# Mutating a nanobody against sarcosine oxidase subunit gamma

The target, sarcosine oxidase subunit gamma from Cocleimonas: MSNFKLTAQTPLNGFDQNFGSASDGIKVSELLGHSLVSMAMPDDQKDALAKNIKAAYDVNLPEIGKFTASTVDNTRILRLQQEQCFVLFENKAANEANDTSSNAVPHIREKTKDAAYLSDQSDSWVMLKLSGKNVKTALERVCPIDLQPPAFNTFSVTRTAMEHLSVIIMQEGENEYLLFSPRSSAKSFMHMILTSIENVS

The starting binder, a nanobody of 119 residues: QVQLVESGGGLVQAGGTLKLSCAASGSGFIIEDMAWYRQAPGKQRELVASINIFGDIEYADSVKGRFTISKDNAENTLYLRMNSLKPEDTAVYYCKAKVLRRGGWLDYWGQGTQVTVSS

The site combines a target helix, running from about Lys187 to Val200, with a loop carrying Leu12, Asn13 and Phe15 and a strand carrying Gln17 and Phe19. The nanobody meets it with its three binding loops, CDR1, CDR2 and CDR3. Numbering is sequential along each chain and follows no antibody scheme.

All structures and outcomes here are a model's predictions, plausible but untested by experiment. Each variant is made from, and compared with, the best design so far, called the working design.

## 1. Phe54Tyr and Leu100Ile

Q: Binder Phe54, in CDR2, rests against target Leu12, Phe15, Lys187, Met190 and His191, with a backbone hydrogen bond to Asn13. Binder Leu100, in CDR3, only grazes target Leu194, Thr195 and Glu198. What do Phe54Tyr and Leu100Ile do together?

A: Predicted binding is stronger, and both mutations enter the working design. Tyr54 keeps the old contacts except His191, while Ile100 packs against target His191, Leu194 and Thr195. Binder Ile53 gains target Phe19, and binder Arg102 loses its backbone hydrogen bond to target Glu198. Isoleucine may fit the helix more closely, but neither mutation can be credited alone.

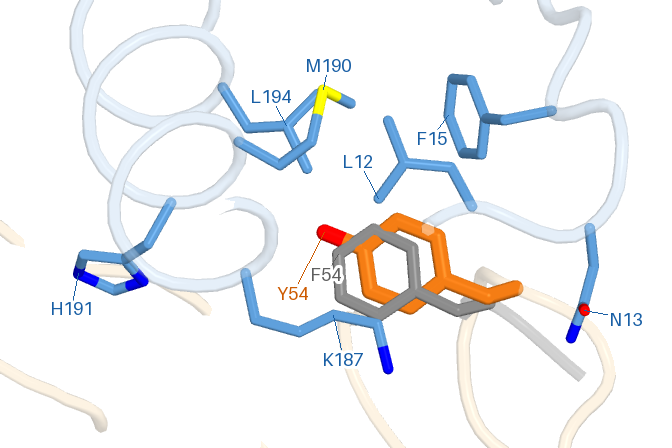
Phe54Tyr near target Leu12, Phe15, Lys187 and Met190, with the old side chain gray, the new one orange and target residues blue. These views use one predicted model apiece and draw its polar contacts as dashes; the text follows the consensus of the predictions, so the two can differ.

## 2. Arg101Thr

Q: Binder Arg101, in CDR3, lightly brushes target His191 and Thr195. How does Arg101Thr fare?

A: The variant is about level by the score and is not kept. Thr101 only skims target Glu198 and Asn199. Neither side chain engages the target much, which probably explains why removing the charge matters little.

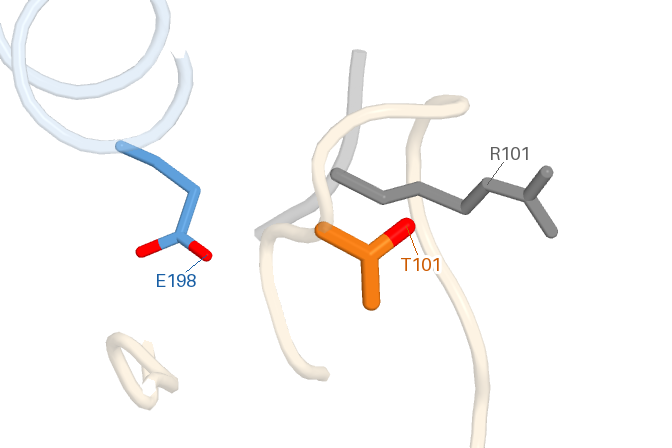
Arg101Thr beside target Glu198, with the old binder laid onto the new pose.

## 3. Ile100Asp

Q: Binder Ile100 lies against His191, Leu194 and Thr195 on the target helix. What follows from Ile100Asp?

A: The variant is far less likely to bind, by the model, so Ile100 stays. No reliable binding arrangement emerges. A likely cause is the cost of stripping water from a carboxylate to place it against target Leu194, close to the negative Glu198.

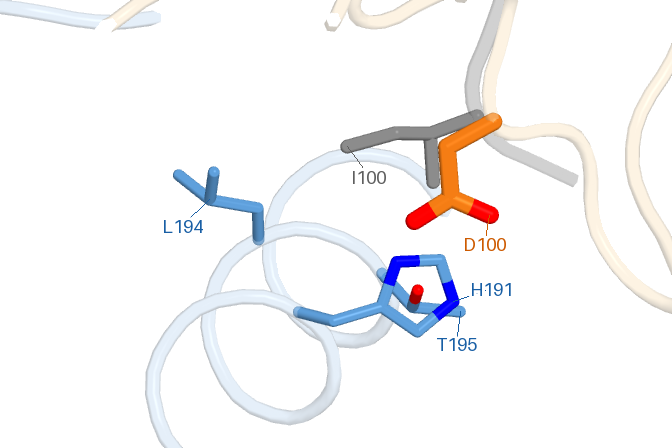
Ile100Asp, laid onto the earlier design's pose, with target His191, Leu194 and Thr195.

## 4. Ile100Tyr

Q: Ile100Tyr puts an aromatic ring where the binder's isoleucine meets target His191, Leu194 and Thr195. What is the effect?

A: The mutation is predicted to diminish binding sharply and is dropped. The model cannot place the binder with confidence. Tyrosine offers nonpolar surface, but its long, rigid side chain may be too bulky here.

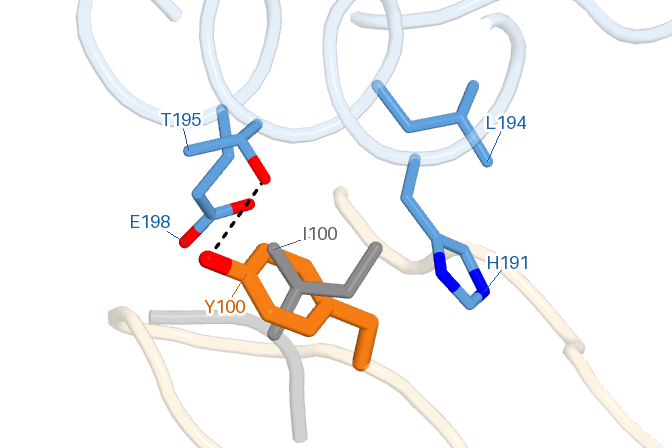
Ile100Tyr with target His191, Leu194, Thr195 and Glu198.

## 5. Trp105Asp

Q: Binder Trp105, in CDR3, leans on target His191. What happens with Trp105Asp?

A: The mutation is expected to enhance affinity and is carried forward. Asp105 forms a hydrogen bond with target His191. Binder Ile53 also gains packing against target Gln17, as does binder Arg102 against target Asn199. Histidine can donate a hydrogen bond to a carboxylate, so a polar partner may suit this side of its ring better than a nonpolar one.

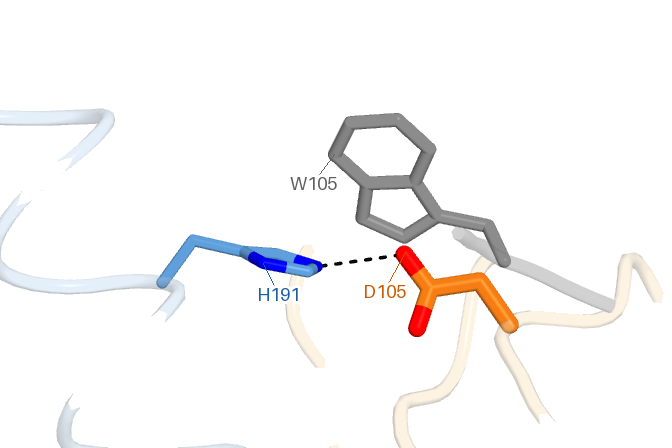
Trp105Asp beside target His191.

## 6. Gly104Glu

Q: Binder Gly104, in CDR3, has no lasting contact with the target. What does Gly104Glu do?

A: Predicted binding is essentially unchanged, and the working design keeps glycine. Glu104 finds no steady partner either. Elsewhere, binder Glu32 gains a hydrogen bond to target His191, and binder Arg102 and Gly103 gain backbone hydrogen bonds to target Glu198. Binder Ile30, Ile100 and Arg102 each lose some packing, so the shifts may cancel.

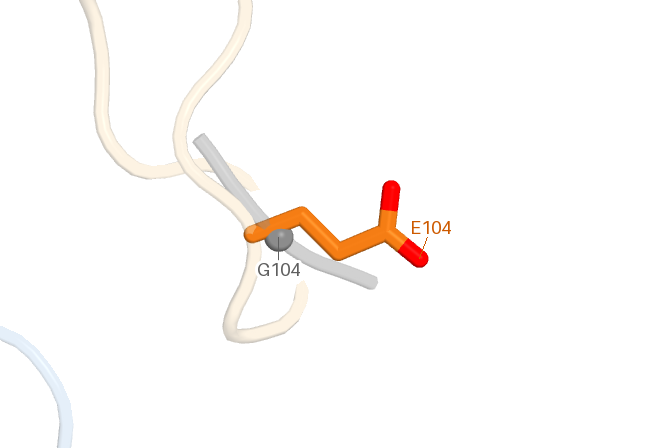
Gly104Glu, with no target residue near enough to be drawn.

## 7. Ile53His

Q: Binder Ile53, in CDR2, sits against target Phe15 and Gln17. How does Ile53His compare?

A: It is far inferior by the score, and Ile53 remains. The predicted complex is too uncertain to supply contacts. The surface around target Phe15 plausibly prefers an aliphatic side chain to a polar ring that needs hydrogen-bond partners.

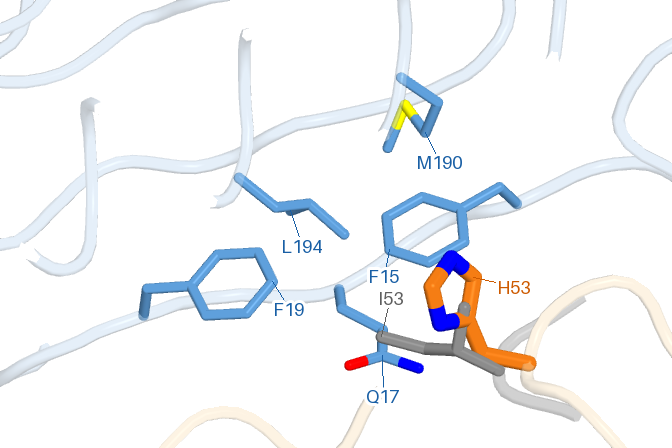
Ile53His with target Phe15, Gln17, Phe19, Met190 and Leu194.

## 8. Asn52Ile

Q: Binder Asn52, in CDR2, just reaches target Lys187. What comes of Asn52Ile?

A: The variant is about as likely to bind, by the model, and is set aside. Ile52 packs against target Lys187, but that lysine loses its packing with binder Tyr54 and its salt bridge with binder Asp56. Meanwhile, binder Glu32 engages target His191, and binder Ile53 reaches target Leu194. This looks like an even trade of contacts.

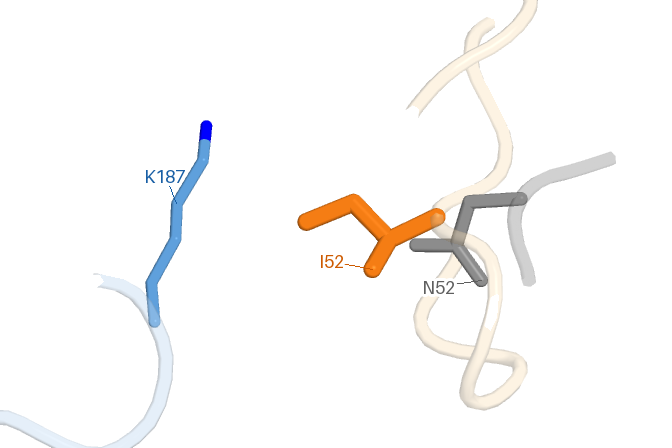
Asn52Ile beside target Lys187.

## 9. Glu32Ile

Q: In the working design, binder Glu32 of CDR1 makes only glancing contact with target His191. What does Glu32Ile change?

A: It is predicted to boost binding and joins the working design. Ile32 merely grazes target His191 and Leu194. Binder Ile30 and Ile53 lose packing against target Leu194 and Gln17 respectively, and binder Arg102 approaches the like-charged target Arg141. These contacts do not explain the gain, though removing a poorly paired charge from the interface may help.

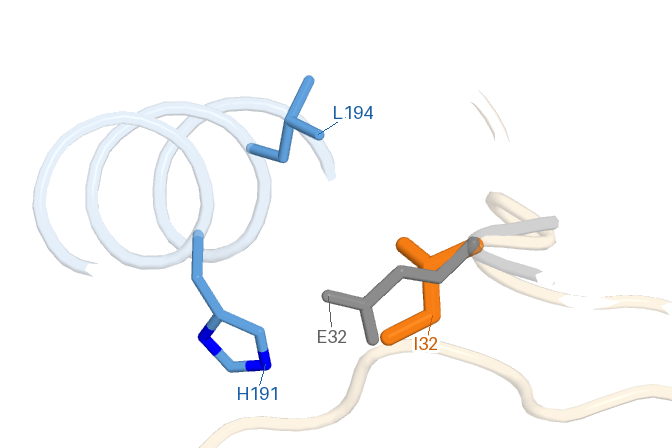
Glu32Ile with target His191 and Leu194.

## 10. Ile32Leu and Arg101Thr

Q: Binder Ile32 skims target His191 and Leu194, and binder Arg101 brushes target Thr195. What is the result of combining Ile32Leu with Arg101Thr?

A: The variant is superior by the score, and both mutations are kept. Leu32 packs against target His191, while Thr101 hardly reaches target Glu198. Binder Phe29 gains a backbone hydrogen bond to that glutamate, and binder Ile30 regains target Leu194. Binder Arg102 leaves target Arg141 and hydrogen-bonds to the backbone of target Ser201.

Arg101Thr alone is neutral in variant 2, which hints that leucine's shape matters. That comparison uses an earlier working design, however, so the credit stays with the pair.

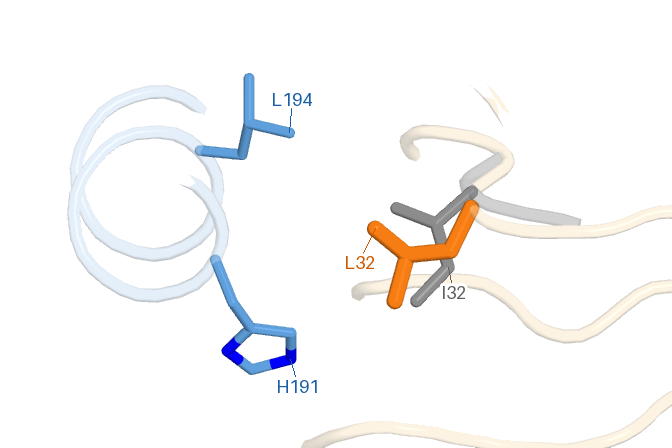
Ile32Leu with target His191 and Leu194.

## 11. Ile100His

Q: Binder Ile100 now rests on target His191, Leu194, Thr195 and Glu198. How does Ile100His fare?

A: Predicted binding is much weaker, and the mutation is discarded. The model finds no dependable placement for the binder. A flat, polar ring probably cannot reproduce isoleucine's compact nonpolar fit.

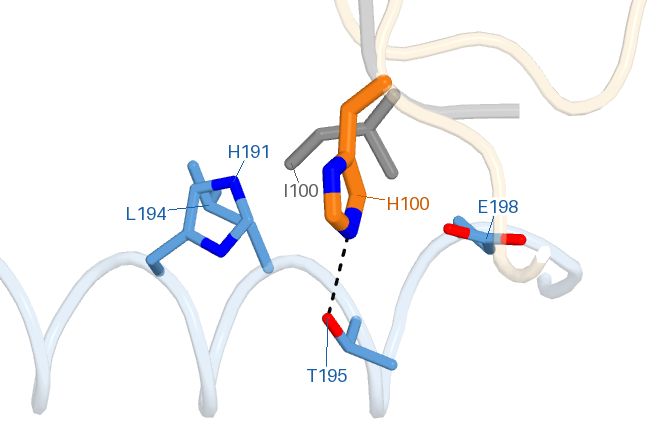
Ile100His with target His191, Leu194, Thr195 and Glu198.

## 12. Tyr54Asp

Q: Binder Tyr54 nestles among target Leu12, Phe15, Lys187 and Met190, with a backbone hydrogen bond to Asn13. What does Tyr54Asp do?

A: It is expected to reduce affinity greatly, so Tyr54 stays. No trustworthy complex is predicted. Although aspartate could in principle pair with target Lys187, it probably leaves a mostly hydrophobic space underfilled and puts a charge inside it.

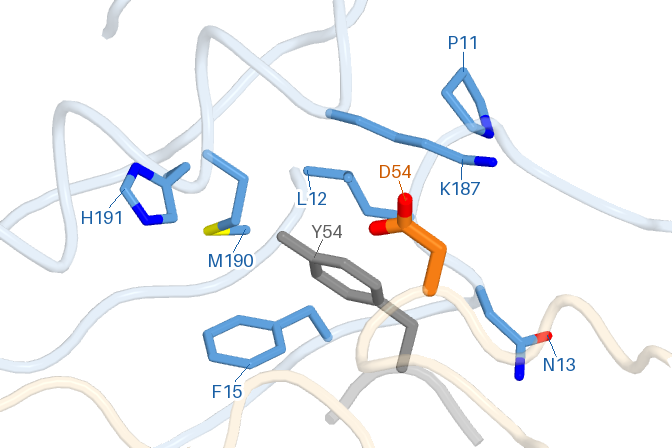
Tyr54Asp near target Leu12, Asn13, Phe15, Lys187 and Met190.

## 13. Tyr54His

Q: Tyr54His places a different aromatic ring where the binder's tyrosine meets target Leu12, Phe15, Lys187 and Met190. What is the outcome?

A: By the model, this variant is much less likely to bind, and it is not adopted. Its position on the target is uncertain. Histidine is smaller and more polar than phenylalanine or tyrosine, which suggests that ring size and hydrophobicity count here.

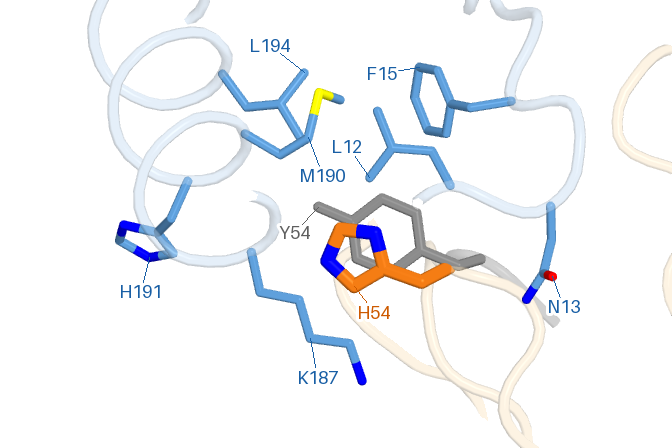
Tyr54His near target Leu12, Asn13, Phe15, Lys187 and Met190.

## 14. Asp105Ile

Q: Binder Asp105 both hydrogen-bonds to target His191 and packs against it. What follows from Asp105Ile?

A: The variant is far inferior by the score, and Asp105 is retained. Ile105 makes no stable target contact, and binder Ile100 also loses its packing against target His191. Isoleucine's side chain cannot accept a hydrogen bond, which likely loosens CDR3 around this histidine.

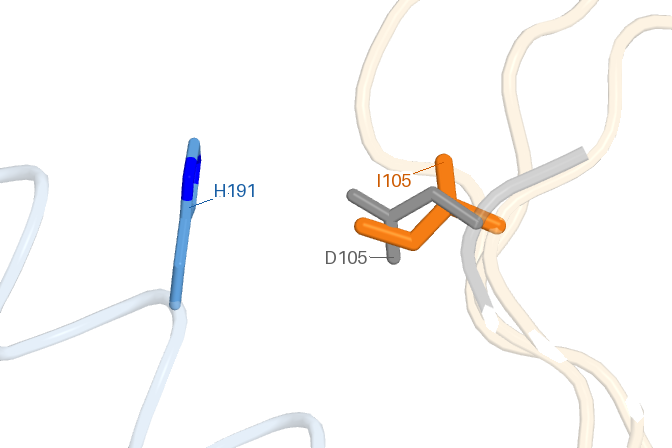
Asp105Ile beside target His191.

## 15. Asp105Leu

Q: Asp105Leu replaces the same binder partner of target His191 with a nonpolar side chain shaped much like aspartate. How does it compare?

A: Predicted binding is weaker, though the drop is smaller than with isoleucine, and the working design stands. Leu105 only brushes target His191, and binder Leu32 no longer packs against that residue. Alongside the tryptophan and isoleucine results, this suggests that the hydrogen bond matters more than nonpolar bulk.

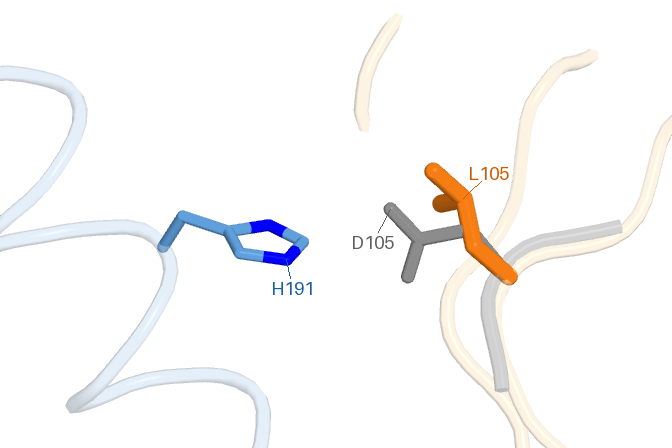
Asp105Leu beside target His191.

## 16. Ile100Thr

Q: Binder Ile100 covers target His191, Leu194, Thr195 and Glu198. What happens with Ile100Thr, which keeps a branch next to the backbone?

A: The mutation is predicted to diminish binding greatly and is left out. Thr100 hydrogen-bonds to target Thr195 but lacks isoleucine's packing, and binder Arg102 loses its bond to the backbone of target Ser201. The new hydrogen bond apparently cannot repay the lost hydrophobic contact.

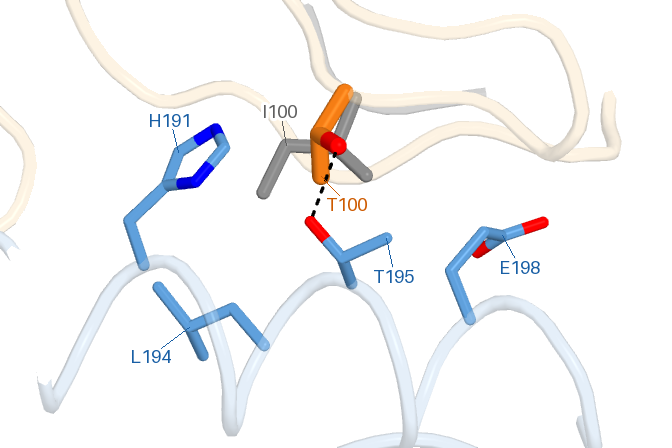
Ile100Thr with target His191, Leu194, Thr195 and Glu198.

## The final design

The best design overall is variant 10, carrying Glu32Leu, Phe54Tyr, Leu100Ile, Arg101Thr and Trp105Asp. It is far superior to the start by the score, and its interface is predicted with confidence.

Its sequence: QVQLVESGGGLVQAGGTLKLSCAASGSGFIILDMAWYRQAPGKQRELVASINIYGDIEYADSVKGRFTISKDNAENTLYLRMNSLKPEDTAVYYCKAKVITRGGDLDYWGQGTQVTVSS

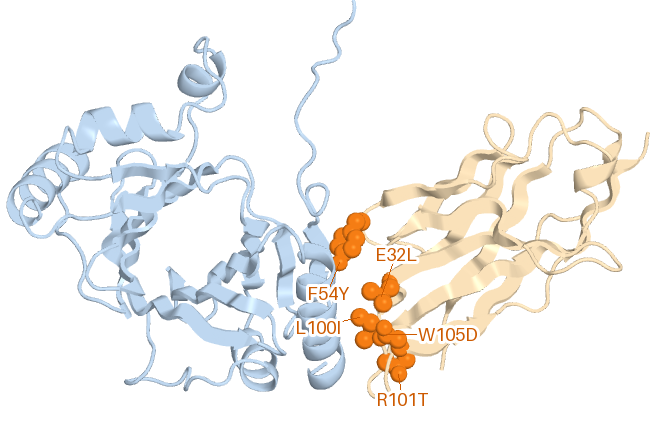
The whole final complex, with the target pale blue, the binder pale orange and side chains that differ from the start as orange spheres.

## What this target wants from a binder

The predictions favor well-fitted hydrophobic side chains at the core. Binder position 54 suits a large aromatic ring, such as tyrosine, among target Leu12, Phe15, Lys187 and Met190. Position 100 suits isoleucine against the helix around target Leu194. Binder Ile53 covers target Phe15, and binder Ile30, never mutated here, covers target Phe19 and Leu194.

Around target His191, the model favors mixed chemistry: an aliphatic residue such as leucine at binder position 32 and a hydrogen-bonding aspartate at 105. Further polar links, also untested by mutation, join binder Asp56 to target Asn13 and Lys187, binder Phe29 to target Glu198, and binder Arg102 to target Ser201. Binder positions 52, 101 and 104 tolerate the single mutations tried, without gain.

The predictions argue against histidine at binder position 53, aspartate or histidine at 54, charged, polar or aromatic residues at 100, and nonpolar replacements for Asp105.